Reading mutations in a minibinder for a DUF523 domain-containing protein

The starting design is an 80-residue minibinder that lays two helices against its target, a DUF523 domain-containing protein. Every structure and binding outcome here is computed, not measured.

Target: MIGISACLGGLICRYDGQQKAVPALKKLVDEGKAIMVCPEVMGGLPTPRPPAEIVGGNGMAVWHGHAKVVTVTGEDVTKAYQEGAVKAYQKLREHKIDTVIMKAKSPSCGVHLIYDGCFTGTLEEGMGVATAYFIQQQMTVLSDEEWLEMRGESNGNRENEPNECTF

Starting design: NKIRREFILLYIYITKLYVQSMRLSPKYEKELYKAYNKFMKAYRKFFKADDKDLEKYAKKVYKAADEFIKLAEKVEKEAQ

The two are predicted to dock like this:
Amino acid sequence: MIGISACLGGLICRYDGQQKAVPALKKLVDEGKAIMVCPEVMGGLPTPRPPAEIVGGNGMAVWHGHAKVVTVTGEDVTKAYQEGAVKAYQKLREHKIDTVIMKAKSPSCGVHLIYDGCFTGTLEEGMGVATAYFIQQQMTVLSDEEWLEMRGESNGNRENEPNECTF
Amino acid sequence: NKIRREFILLYIYITKLYVQSMRLSPKYEKELYKAYNKFMKAYRKFFKADDKDLEKYAKKVYKAADEFIKLAEKVEKEAQ
Repeated sequence: MIGISACLGGLICRYDGQQKAVPALKKLVDEGKAIMVCPEVMGGLPTPRPPAEIVGGNGMAVWHGHAKVVTVTGEDVTKAYQEGAVKAYQKLREHKIDTVIMKAKSPSCGVHLIYDGCFTGTLEEGMGVATAYFIQQQMTVLSDEEWLEMRGESNGNRENEPNECTF
Repeated sequence: NKIRREFILLYIYITKLYVQSMRLSPKYEKELYKAYNKFMKAYRKFFKADDKDLEKYAKKVYKAADEFIKLAEKVEKEAQ
């Protein structure tokens, strides 16, 4: 059993109220083989909500006290992001899950890339607050693209595979 | 593709080594973070590369991984 960010499983939990379902991951949820988490909602944040970015580093820097999560309107939401990460981790551990699949470039669930904290749409190397927490807890964090590649479902047309739909 | 799957396993290994090294010696935080991000940048470019370019980018990932592992070994030795 694996964990996934809720938007990959088809639940609307993004800051903008949209979903980014991945059909193969949604199928695992429907079959009871995956558990959804949304750390931002679990931290008490609404859907929709103002966009936020990490200022001063990445998710690791947030946990070390060197960075914070700030909304585009200037509100410091660091505590909500951290509490949500802990609650999401607890839910995953209650089901003995050690692998989680993330996609969003969000300040919570970003994998490999996050926004740079300048609110200009610029991406940089990094990870979100929940991703950093999960990694610190020795969980395996993969992107949806990495997960599909491990299953052998990735080829030259990775996002739309009408003739290679396998698990 | 097989080489991408192998490098996903390398990413998992380097990331766990990063966490372990940070726990051993927080004074190396900046060095570890910089080396890890250099590895992750090379890894991300490799993962997204066209199949024809994979070997070229793989060499860069191995180089960054070797540099990170040497730093992690230094951190471990100093923690003993």

Below, residues numbered 48 or lower are the binder's, and those from 58 up are the target's. The binder's first helix rests Arg5 and Ile8 on target Glu149 and Met150, Ile12 on Thr140 and Leu142, and Val19 on Ile135 and Gln136. Its second helix adds salt bridges from Arg44 to Glu125 and Lys48 to Glu145. Each trial mutates the best design so far, called the parent.

What do Y11R and M22Y do in the first helix? The design is predicted to bind more tightly and becomes the parent. Arg11 keeps the tyrosine's hydrogen bond to the target's Val141 backbone and trades packing on Leu142 for a salt bridge with Glu146. Tyr22 lies against Met60 and His64, where methionine only grazed His64. Nearby hydrogen bonds also rearrange, and either mutation could account for the gain.

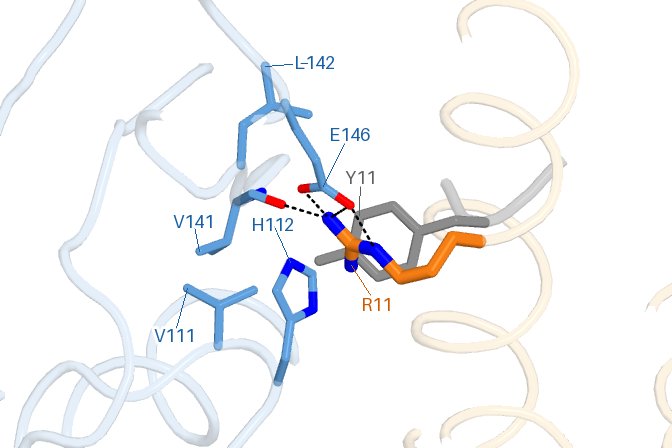
Y11R beside target His112, Val141 and Glu146, with the old side chain gray, the new one orange and target residues blue. Throughout, dashed lines are the polar contacts of just the one model drawn; the description keeps to bonds found in a majority of the models.

How does the binder take L9A, Y36F, F47I and K48R? Predicted binding is far weaker, so the parent stays. Ile47 gives up phenylalanine's broad contact with target Glu145, Glu146 and Glu149, and Arg48 loses the salt bridge to Glu145 despite keeping the charge. These losses look the likeliest causes, since Leu9 had little contact to lose and Phe36 still meets Met127.

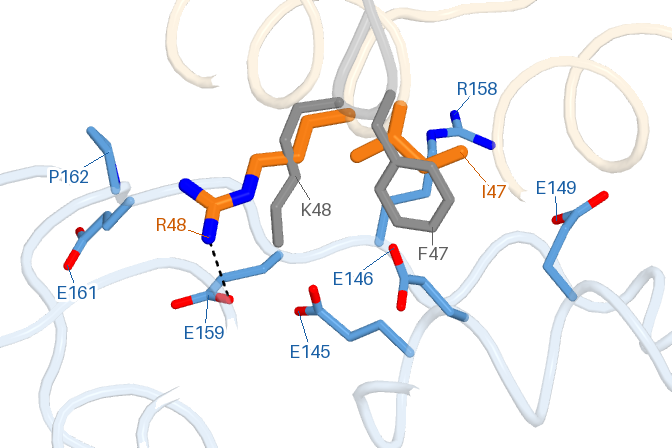
K48R and F47I near target Glu145, Glu146 and Glu149.

What about R5I and R23P in the first helix? This variant is expected to bind much more weakly and is dropped. No reliable bound arrangement emerges, so only the old contacts can guide us. Arg5 lay along target Glu149 and Met150, and Arg23 against Gln136. Isoleucine removes a positive charge beside an acid, and proline may disturb the helix.

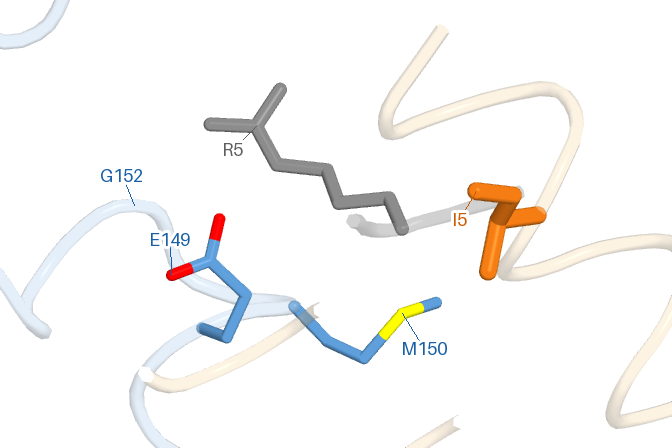
R5I laid onto the parent's pose, near target Glu149 and Met150.

Do I8M and V19I, both hydrophobic swaps, change anything? Yes, the pair is predicted to bind far more weakly, and neither is kept. The complex is too uncertain to show new contacts. Ile8 sat against target Glu146, Glu149 and Met150, and Val19 among Met60, Ile135 and Gln136. One or both sites may lack room for a longer side chain.

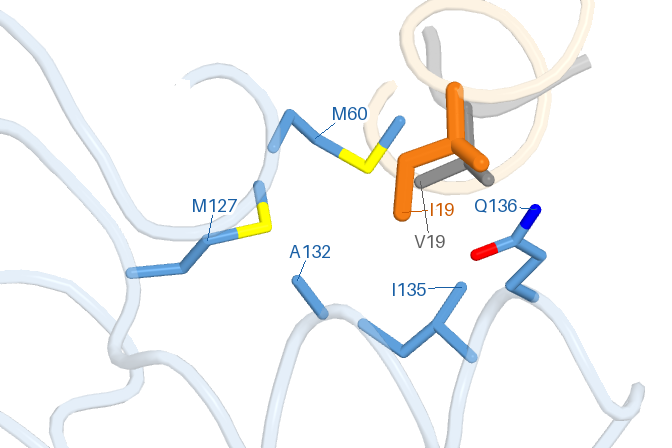
V19I among target Met60, Ile135 and Gln136.

What follows from I8K, I12L and Y33I? Modelled binding weakens sharply, with no dependable placement, and the parent stands. Lys8 might seem suited to the target's glutamates, but it replaces a hydrophobic contact with Met150. Leu12 reshapes the side chain facing Thr140 and Leu142, and Ile33 removes the ring beside Asn58. Their effects cannot be separated.

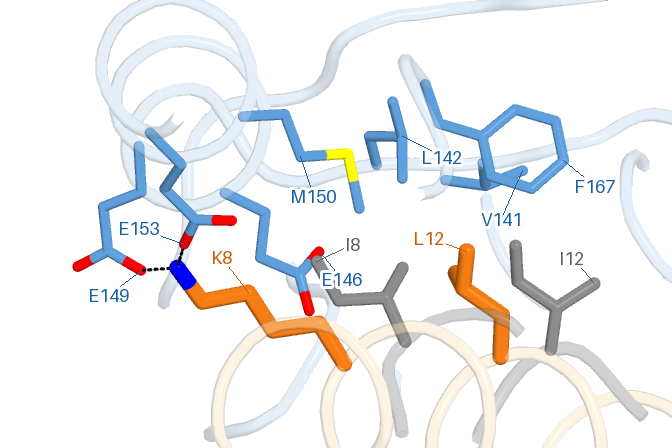
I8K and I12L near target Leu142, Glu146, Glu149 and Met150.

How do K2R, I12V, K30P and K41R fare? Predicted binding is about the same, so the parent is retained. The smaller Val12 keeps target Thr140 but loses Leu142, and Arg41 rests on Glu125 as lysine did. Positions 2 and 30 have no lasting target contact, which may help explain why even proline is tolerated at 30. A few second-helix contacts disappear without evident cost.

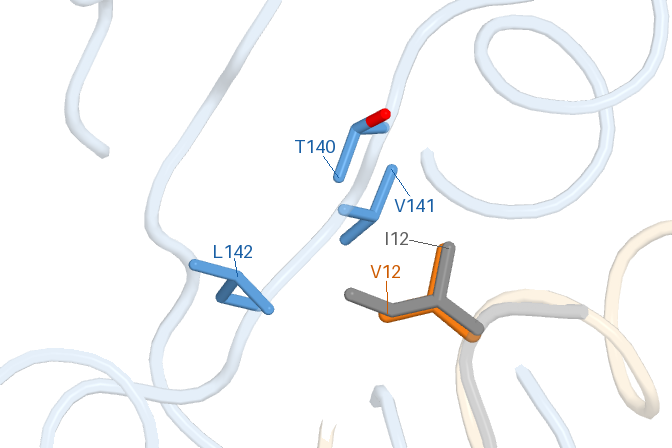
I12V beside target Thr140 and Leu142.

And if K2R comes with K16F and Y33N? The binder is predicted to bind more tightly, and all three are carried forward. Phe16 exchanges a hydrogen bond to target Thr140 for a glancing contact with Ile135 and Gln138. Asn33 only brushes Asn58, where tyrosine packed, and Arg2 stays clear of the target. These contacts do not explain the gain.

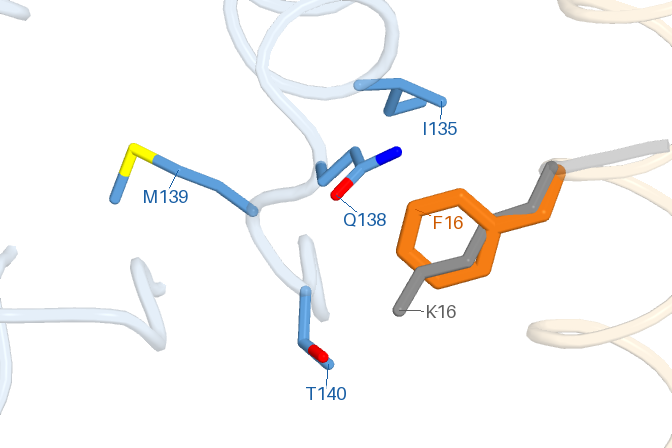
K16F near target Ile135, Gln138 and Thr140.

What happens with R11T, F16Y and Y22L? The prediction is for much weaker binding, without a trustworthy complex, and the set is discarded. Threonine is probably too short to reproduce Arg11's hydrogen bond to target Val141, and it cannot form the Glu146 salt bridge. Leu22 removes the ring on Met60 and His64, while Tyr16 adds a hydroxyl near Ile135. Any of these could contribute.

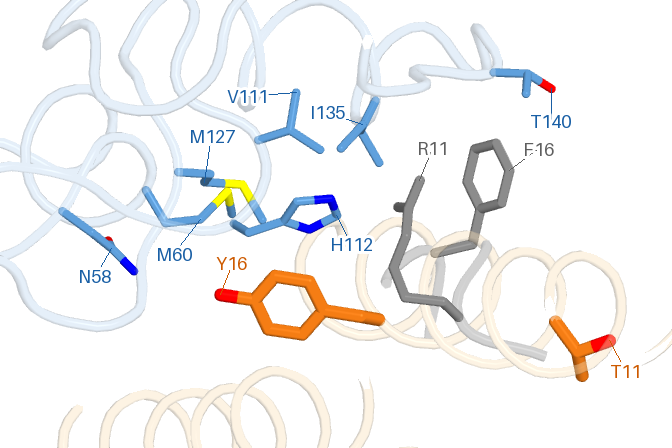
R11T and F16Y laid onto the parent's pose, near target His112, Ile135 and Thr140.

Where do R23N and K41R lead? The pair is predicted to bind far more weakly, leaving the parent in place. Arg23 had rested on target Gln136 and Lys41 on Glu125, but the variant has no convincing bound position. K41R appeared earlier in a neutral set, so suspicion falls on Asn23, though this trial cannot establish that.

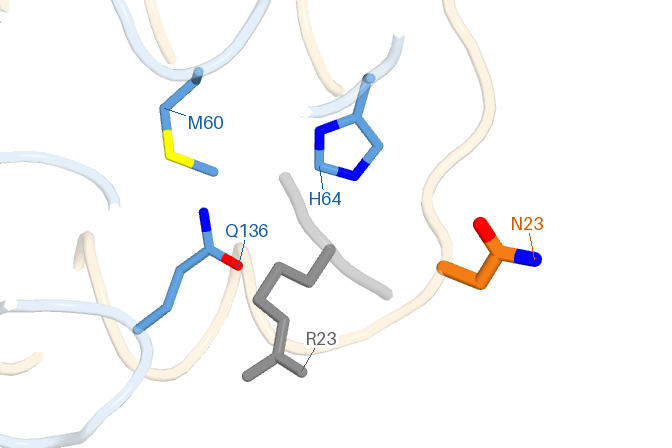
R23N laid onto the parent's pose, near target His64 and Gln136.

What do R5K, I8V and Y22W bring? Computed binding is essentially unchanged, and none is adopted. Lys5 keeps arginine's charge and its contacts with target Glu149 and Met150. Val8 loses Glu149 but holds Glu146 and Met150, while Trp22 covers Met60 and His64 and reaches Ala61. Each preserves its predecessor's character, which may be why the set is tolerated.

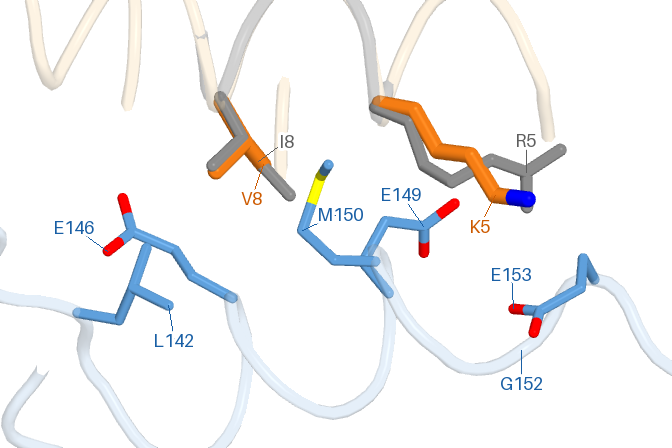
R5K and I8V near target Glu146, Glu149 and Met150.

Suppose R23N and K41R are joined by S21G and Y43F? This combination is predicted to bind more tightly and becomes the parent. Asn23 hydrogen bonds to target His64 and Gln136, and Arg41 adds a salt bridge with Glu125. Phe43 loses tyrosine's hydrogen bond to Glu146, and position 21 has no steady contact before or after. Given how R23N and K41R fared as a pair, S21G, Y43F or both appear to make the difference, though their contacts do not show how. Asn23 is evidently acceptable in this setting.

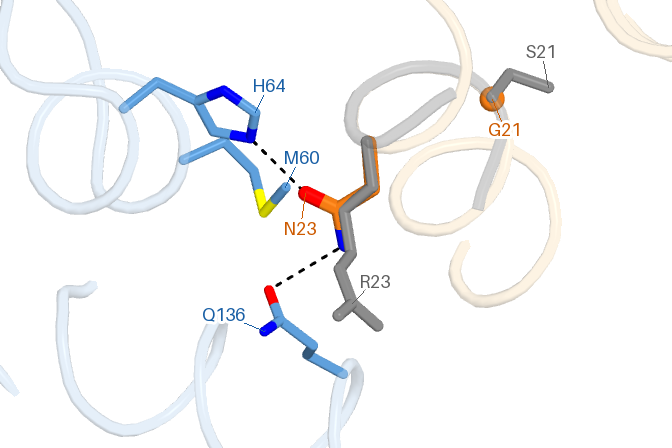
R23N and S21G, with target Met60, His64 and Gln136.

Do P26D, in the loop between the helices, and E29Q matter? Predicted binding hardly moves, and the parent is kept. Asp26 skims target His64 as proline did, and Gln29 preserves the hydrogen bond to His66, suggesting that this bond needs no negative charge. Phe16 settles against Ile135 and Met139 with no net benefit.

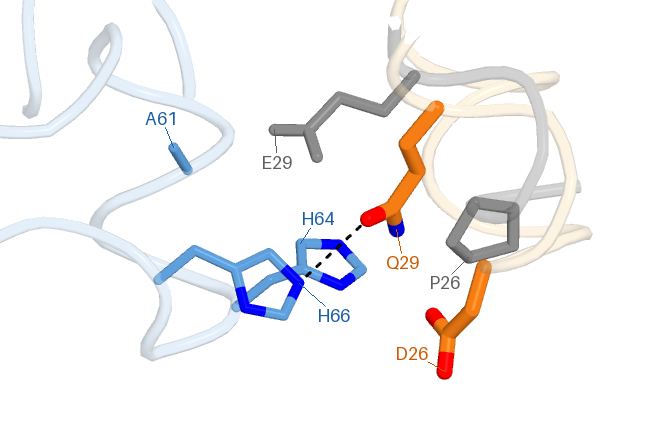
E29Q and P26D near target His64 and His66.

What comes of N1T, R2L, R11H and N37I? The design is expected to bind far more weakly and is set aside. Thr1 retains the backbone hydrogen bond to target Glu149, Ile37 still meets Glu125, and Leu2 just brushes Glu153. The clearest change is His11, which packs on His112 but loses the Val141 hydrogen bond and replaces the Glu146 salt bridge with a hydrogen bond. Arginine's reach and charge are probably missed.

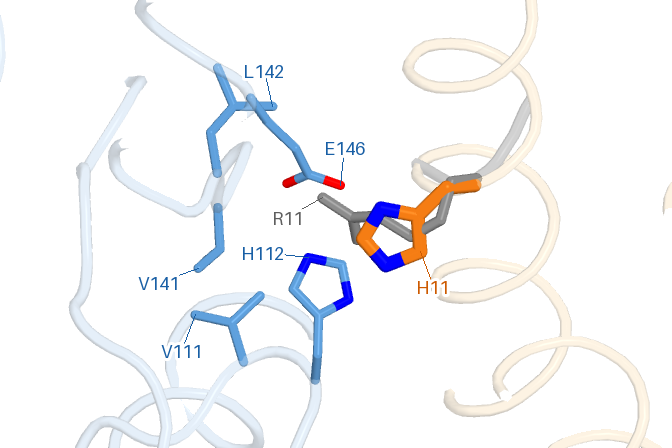
R11H beside target His112, Val141 and Glu146.

How does the interface respond to R5Q, L9H and Y22L? The variant is predicted to bind more weakly, so the parent remains. Gln5 loses the charge but gains a hydrogen bond to the target's Glu149 backbone, and His9 packs on Met150. Leu22 keeps Met60 but loses tyrosine's contact with His64 and hydrogen bond to His66. Neighbouring Tyr18 and Asn23 also shed contacts, so the missing ring is a plausible cause.

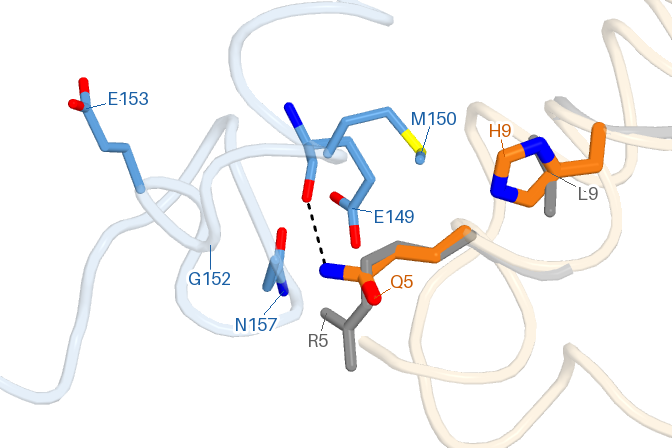
R5Q and L9H near target Glu149 and Met150.

What is the effect of N1I, I12F, V19T and Y36F? Binding is computed to be much weaker, and they are not carried forward. Ile1 loses the backbone hydrogen bond to target Glu149, and the bulky Phe12 exchanges Leu142 for Met139. Thr19 loses Met127 and puts a hydroxyl into a largely hydrophobic site. Phe36 still meets Met127, so the other three look more suspect.

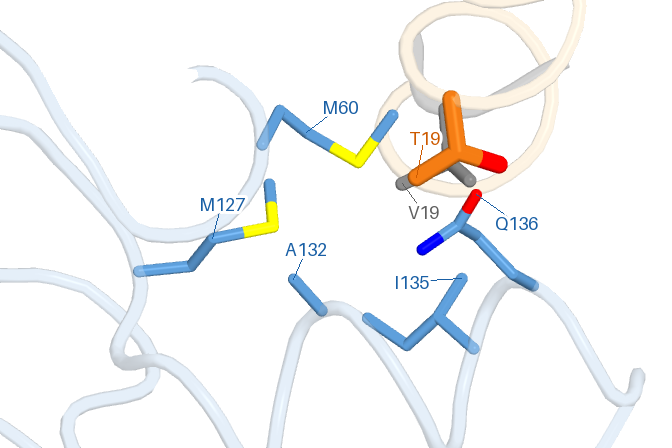
V19T among target Met60, Met127, Ile135 and Gln136.

The best design overall carries K2R, Y11R, K16F, S21G, M22Y, R23N, Y33N, K41R and Y43F. It is predicted to bind far more tightly than the starting design, with a confidently modelled interface.

Final design: NRIRREFILLRIYITFLYVQGYNLSPKYEKELNKAYNKFMRAFRKFFKADDKDLEKYAKKVYKAADEFIKLAEKVEKEAQ

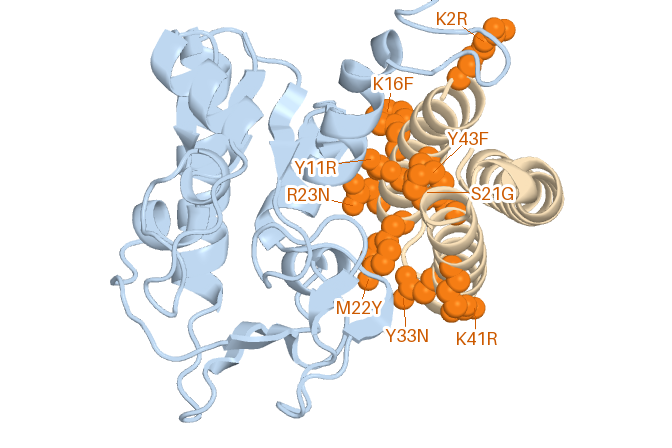
The final complex, with the target pale blue, the binder pale orange and side chains that differ from the start as orange spheres.

What does this target want from a binder? The predictions favor positive side chains facing its acids: Arg11 reaching Glu146 and the Val141 backbone, Arg41 and Arg44 at Glu125, Lys48 at Glu145, and arginine or lysine at position 5 beside Glu149. They favor compact, branched hydrophobic residues along the first helix, with isoleucine or valine at 8 and 12 and valine at 19. Aromatic rings suit position 22, over Met60 and His64, and position 47, across the target's acidic helix.

The predictions discourage short replacements at 11, loss of the rings at 22 and 47, larger or polar residues at 8, 12 and 19, and proline at 23. Because every trial combines mutations, these preferences are inferences, and a mutation's value can depend on the others that accompany it.